The starting design was a 91-residue minibinder that laid its second and third helices, and the loop between them, against a largely helical face of the 2'-5' RNA ligase from Frondihabitans sp. PAMC 28766. All structures and binding changes described here are predictions from a computational model, not experimental observations.

Target sequence: MDEGRLLTVNATPEEVPAVVSRDLWPVHVTILGNFRVEGALEDVVADYVASLAKHTEAFTMRLGPRAQFGSDLTIPVLLAEHSMFHEMHELLSGEVTRLPGFDACEPSHWASGYRPHATLGSAVDIDDKDMLAIKWLTLASLTGNRAQRLRSIELL

Starting binder sequence: MDLEEIFAELEEAKDKNPEEFYDALLKILRELFDFVPENGDPDDKETKRLYRRIFFIELELRRQGRSPDGREVFDAVKDIIKEVEKKLKRR

Predicted starting complex, target first:
Amino acid sequence: MDEGRLLTVNATPEEVPAVVSRDLWPVHVTILGNFRVEGALEDVVADYVASLAKHTEAFTMRLGPRAQFGSDLTIPVLLAEHSMFHEMHELLSGEVTRLPGFDACEPSHWASGYRPHATLGSAVDIDDKDMLAIKWLTLASLTGNRAQRLRSIELL
Amino acid sequence: MDLEEIFAELEEAKDKNPEEFYDALLKILRELFDFVPENGDPDDKETKRLYRRIFFIELELRRQGRSPDGREVFDAVKDIIKEVEKKLKRR
Repeated sequence: MDEGRLLTVNATPEEVPAVVSRDLWPVHVTILGNFRVEGALEDVVADYVASLAKHTEAFTMRLGPRAQFGSDLTIPVLLAEHSMFHEMHELLSGEVTRLPGFDACEPSHWASGYRPHATLGSAVDIDDKDMLAIKWLTLASLTGNRAQRLRSIELL
Repeated sequence: MDLEEIFAELEEAKDKNPEEFYDALLKILRELFDFVPENGDPDDKETKRLYRRIFFIELELRRQGRSPDGREVFDAVKDIIKEVEKKLKRR
């Protein structure tokens, strides 16, 4: 059984670069936190993401309020509570968690623990009450400090 | 649950009102999601194709909602049950 790459699924306003340092991620809302499946099934995950994107209309939502995440409450985020994020998470996680080899790095943040948010960072100047347009879904693999775009699909 | 039971559930769905029909088809698709990974080889191209098709059918069902026009999804569910039976049948 070949262990797959570390994967994540993100919603973004623009297509993310093909390769980017994780320190320089564009603004995004995570749909599926870091996880693995068997390597043979990574293309199935990519096809799930593409199919969902082709059935989902682009939307705009208001960020906020501010919150702090992490065990020491030191990670500043903007909450992104919108029903579409919860629907996308529910649809994808419902299928991805049933694939052979599935393993989530932070399982308590899946399903009922899912809290959509945008992480505040130096590369993007966003704040409470800003509007964020969600136009893309991206599946990426993570290796060290590097993110590689595996599939990116514009929403309807 | 075995495939004969799933097929019987599909046949019973024919006579349901639109809301019950939608719920029945969703239940059937979820049963197929459990059946395929339990019975198929994850490295097999046909097994992976079944994973993709079942997900696509669920997306189409959700797009159509509880509308009376759900007949196309019914035929797709019927076809995928038959294909699963042919490709993954066990005694």

Helix 3 supplied most of the interface. Its Y51, F55 and L59 covered a mostly hydrophobic strip of the target, running from L41 and L99 past Y48 to L52 and L91. At one end, the binder's K48 and R52 paired with the target's acidic D43 and D47, and at the other, its F56, E60 and R63 gathered around the target's H55. From helix 2, F33 leaned on the target's E95 and D34 formed a salt bridge with its R98, while the loop residue P42 rested against the target's L41 and P100. Each trial made substitutions in the best binder so far, which I call the template, and was compared with it.

Trial 1, R30A, was predicted to bind worse than the starting design. The binder's R30, on helix 2, had made no consistent contact with the target, yet with alanine there the model could not place the binder reliably. The contacts did not explain the loss, and the arginine stayed.

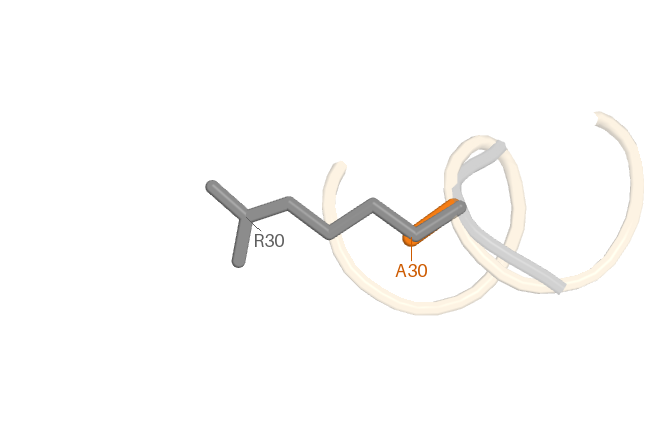
R30A, with the variant laid onto the earlier pose and no target residue near enough to draw; in the close-ups, old side chains are gray, new ones orange and target residues blue. Throughout, dashed lines are the polar contacts of just the one model drawn; the description keeps to bonds found in a majority of the models.

In trial 2, F55Y/L59F also scored below the template. Both positions lay in the middle of the helix 3 interface, F55 against the target's Y48, S51 and E95, and L59 against its S51, L52, H55 and L91. The variant had no dependable docked position, so its contacts could not be read. An added hydroxyl or a bulkier ring may have crowded a close fit, but the two effects could not be separated, and neither substitution was kept.

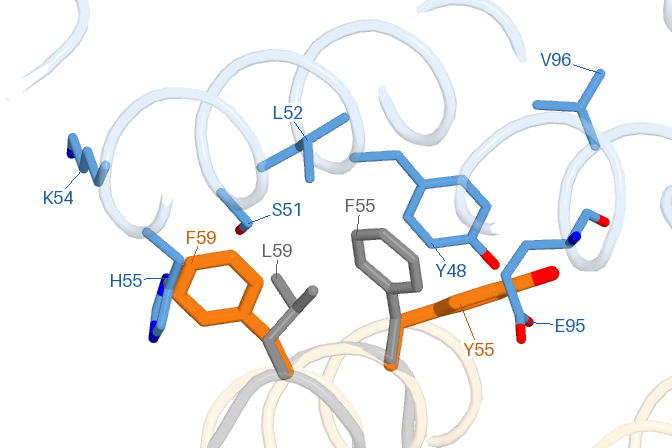
F55Y/L59F laid onto the earlier pose, with target residues including Y48, S51, L52, H55 and E95.

With D2T/F56N, in trial 3, the modelled interaction got much stronger. Position 2, at the binder's N-terminus, had no regular contact with the target as either residue. On helix 3, F56 had lain against the target's H55, whereas the smaller asparagine hydrogen-bonded to its S51. The binder's E60 lost its hydrogen bond to H55, and its F33 picked up contact with the target's R98. A compact amide plausibly suited this polar rim better than a phenyl ring, although F56N was not tested without D2T. The double variant became the template.

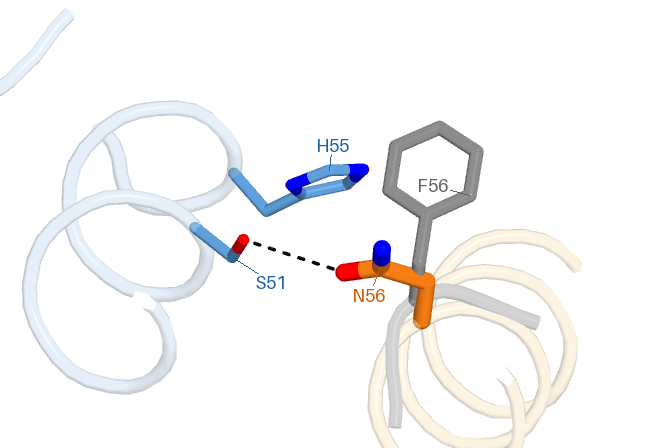
F56N, shown with the target's S51 and H55.

Trial 4, R62Q, was predicted to weaken binding. The arginine, late in helix 3, had rested on the target's L91. Glutamine gave up that contact and hydrogen-bonded to the target's E87, while the binder's F33 reached the target's Y48. The new hydrogen bond apparently did not make up for uncovering the leucine, and the template was unchanged.

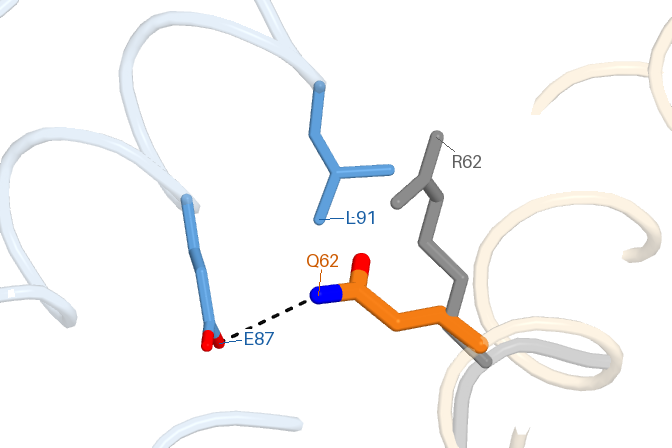
R62Q, shown with the target's E87 and L91.

Predicted affinity was far higher for P37A in trial 5. The proline, at the end of helix 2, had not engaged the target in any lasting way, but alanine settled against the target's P100. On helix 3, Y51 gained contact with the target's V44, and K48 shifted from the target's L41 toward its D43. Proline lacks a backbone NH and restricts the chain, so replacing it may have let the helix end sit better while offering a methyl group to a nonpolar patch. This lone substitution accounted for the gain and was carried forward.

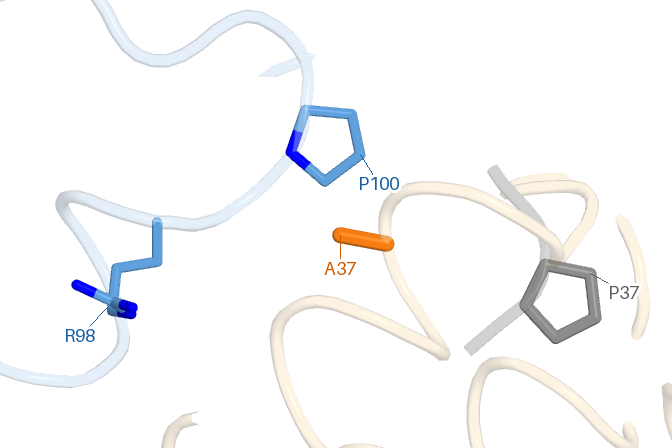
P37A beside the target's R98 and P100, with the old binder laid onto the new pose.

In trial 6, the binder's D43L scored below the template. Aspartate and leucine alike only grazed the target's A40 from this loop position, and the differences lay elsewhere. The binder's P42 lost the target's P100, Y51 lost V44, and K48 moved back from the target's D43 to L41, although the binder's F55 gained the target's L91 and L92. A bulky hydrophobic side chain with little to bury itself against may have unsettled the loop. It was not retained.

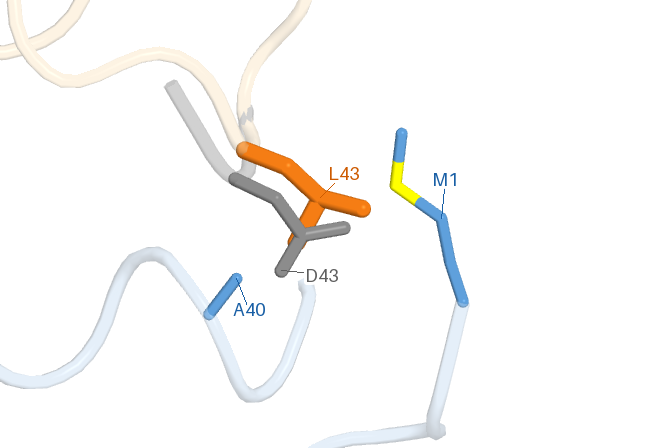
The binder's D43L, shown with the target's M1 and A40.

Trial 7, R30K/P42V, left predicted affinity about the same. At binder position 30, lysine just brushed the target's R98, as arginine now did. In the loop, valine preserved the proline's contacts with the target's L41 and P100 and added A40, while the binder's Y51 lost the target's V44. Both replacements kept the general chemistry of their positions, which may be why little changed, and the template stood.

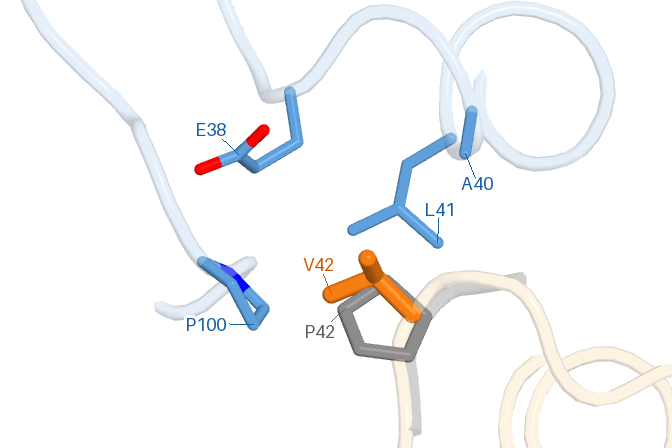
P42V, shown with the target's E38, A40, L41 and P100.

F33T/D43A, in trial 8, was predicted to bind better. On helix 2, F33 had lain across the target's E95, R98 and L99. Threonine let go of L99 but stayed against the other two and hydrogen-bonded to E95, so its hydroxyl offered the carboxylate something a phenyl ring could not. The binder's R30 also came into play, meeting the target's G94 and forming a salt bridge and a backbone hydrogen bond with its E90. A hydrogen bond from the backbone of the binder's Y51 to the target's Y48 was lost.

In the loop, A43 still only skimmed the target's A40, but it removed an acid that had sat near the target's E38 in the starting design, and did so without leucine's bulk. Either substitution could have contributed, and both entered the template.

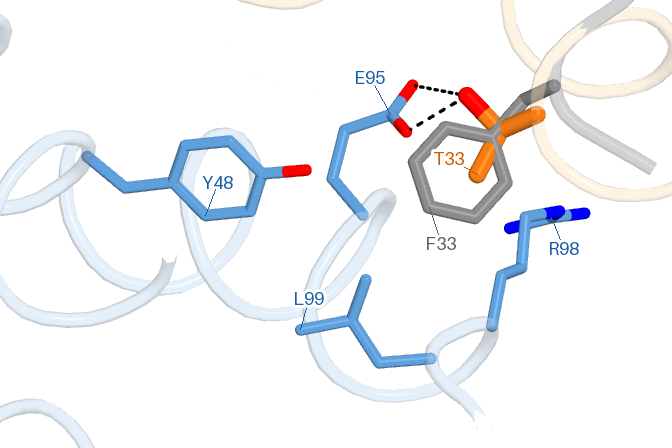
F33T, shown with the target's Y48, E95, R98 and L99.

Trial 9, K48R, scored level with the template. The lysine on helix 3 had hydrogen-bonded to the backbone of the target's A40, touched V44 and formed a salt bridge with the target's D43. Arginine instead lay along L41 and V44, and the binder's R52 also lost its bridge to that aspartate. The nonpolar contact may have compensated, or these salt bridges may have been worth little. Lysine was retained.

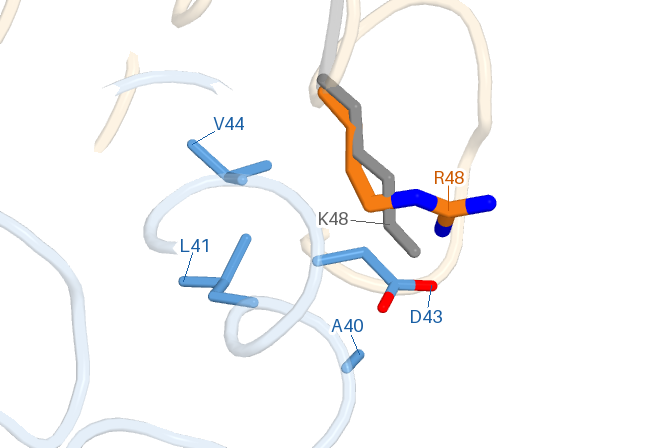
K48R, shown with the target's A40, L41, D43 and V44.

In trial 10, R30Y/E58S made no clear difference to predicted binding. Tyrosine at binder position 30 gave up the arginine's bonds to the target's E90 and lay over G94, E95 and R98, no longer bringing a positive charge near R98. On helix 3, E58 had pressed against the target's similarly charged E95, while serine withdrew from it and only grazed L91. Relief of repulsion may have balanced the lost contacts, and the pair was not adopted.

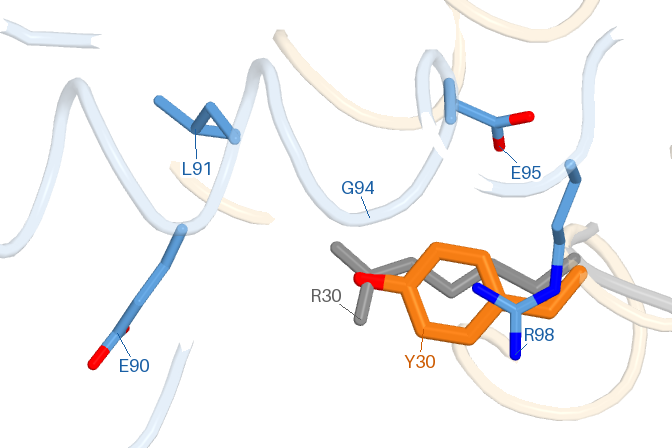
R30Y, shown with the target's E90, L91, G94, E95 and R98.

The modelled interaction was again essentially unchanged with R30A/R49Q in trial 11. Alanine at binder position 30 retained only a contact with the target's R98, and position 49 on helix 3 stayed clear of the interface as either residue. The binder's F55 and E58 both gained contact with the target's L91. R30A had been harmful in the starting design, so its effect seemed to depend on the surrounding sequence, and the link to the target's E90 looked dispensable here. The template stayed as it was.

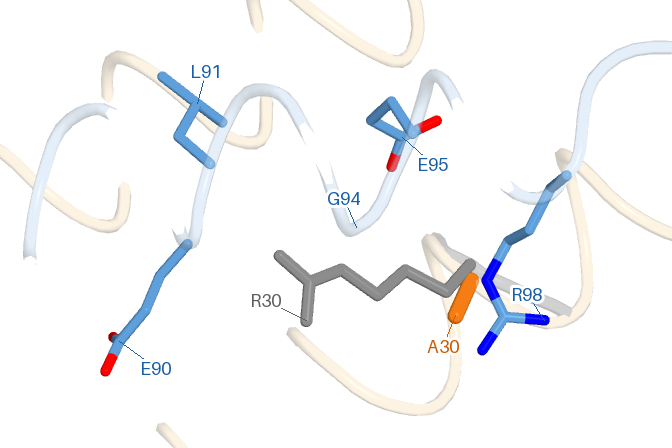
R30A, shown with the target's E90, L91, G94, E95 and R98.

Trial 12, F55G/L59F, was predicted to bind far worse. The binder's F55 had by now nestled among the target's Y48, S51, L52, L92 and E95, and glycine left only glancing contact with Y48 and E95. Phenylalanine at 59 kept the target's L52, H55 and L91 but lost S51. The binder's R63 regained the target's H55, but on helix 2, R30 lost its bonds to the target's E90 and T33 its hydrogen bond to E95. Removing the ring probably hollowed out the interface, and glycine also tends to destabilize helices. Because L59F was present both here and in trial 2, however, the loss could not be assigned to position 55 alone. The variant was discarded.

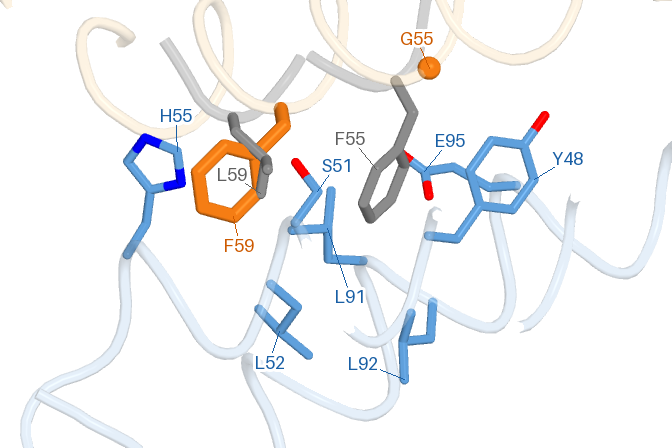
F55G/L59F, shown with the target's Y48, S51, L52, H55, L91, L92 and E95.

In trial 13, P42Y scored about the same as the template. The tyrosine maintained the loop's contacts with the target's L41 and P100, extended them to A40 and E38, and hydrogen-bonded to E38. The binder's K48 also regained the target's L41. As with valine, extra contact at this edge brought no predicted benefit, perhaps because the site was exposed to solvent, and proline stayed.

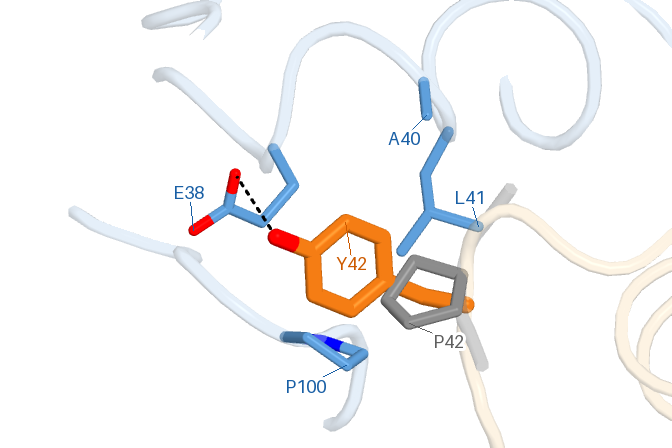
P42Y, shown with the target's E38, A40, L41 and P100.

Trial 14, I54V, neither raised nor lowered predicted affinity appreciably. Both side chains sat on helix 3 at the very limit of contact with the target's E95, so trimming one carbon presumably had little to disturb. The template kept its isoleucine.

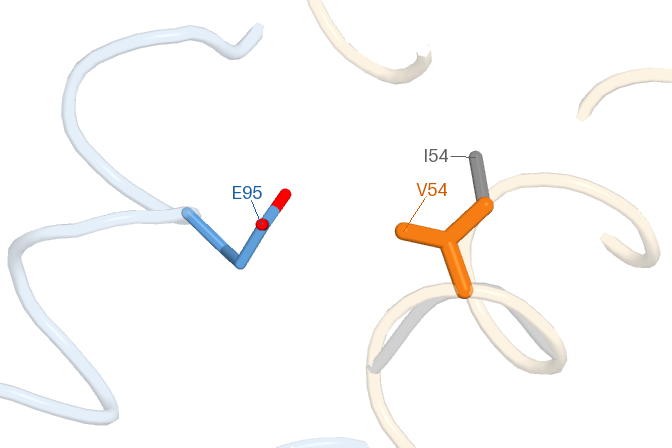
I54V, shown with the target's E95.

With E58S/R62N, in trial 15, predicted binding stayed close to that of the template. Serine at binder position 58 again retreated from the target's E95 and lightly touched L91. The binder's R62 had been resting on L91 and bridging to the target's E90, whereas asparagine hydrogen-bonded to the target's H55 and E87 and lay against H55 and L91. The binder's R63 also met H55, and its R30 lost the salt bridge with E90. Unlike glutamine in trial 4, asparagine kept L91 covered, which might explain why it was tolerated, though the template and accompanying substitution differed. Neither change was carried forward.

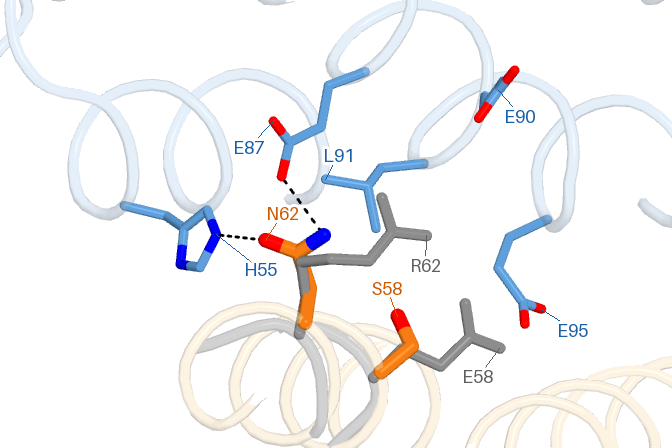
E58S/R62N, shown with the target's H55, E87, E90, L91 and E95.

The best design overall was therefore the template from trial 8, carrying D2T/F33T/P37A/D43A/F56N. It was predicted to bind far better than the starting design, and its interface was modelled with confidence.

Final binder sequence: MTLEEIFAELEEAKDKNPEEFYDALLKILRELTDFVAENGDPADKETKRLYRRIFNIELELRRQGRSPDGREVFDAVKDIIKEVEKKLKRR

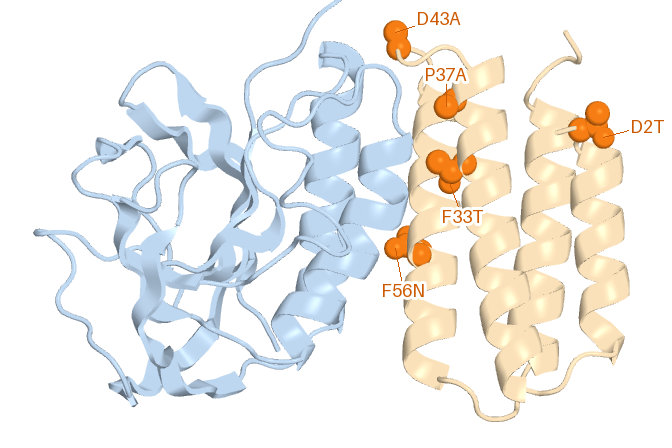
The whole final complex, with the target in pale blue, the binder in pale orange and side chains that differ from the start as orange spheres.

For this target, the predictions favored a hydrophobic stripe on binder helix 3, with Y51 over the target's L41, V44, Y48 and L99, F55 among its Y48, L52 and L92, and L59 against its L52, H55 and L91. Both attempts to change F55 and L59 together lowered predicted affinity. Around that core, the favored binder residues were small: asparagine at 56 to hydrogen-bond with the target's S51, threonine at 33 for its E95, and alanine at 37 against its P100. Of these, only the alanine's benefit was isolated.

Basic residues at binder positions 48 and 52 complemented the target's D43 and D47, as D34 did its R98, although positions 52 and 34 were never varied. Binder position 62 fared best with a side chain that stayed on the target's L91. Positions 42, 54 and 58 tolerated the replacements tried, as did position 30 in the later templates, and added contacts there did not raise predicted affinity. The things to avoid, on these predictions, were proline at 37, leucine at 43, glutamine at 62, and disturbing the phenylalanine and leucine at the center of the interface.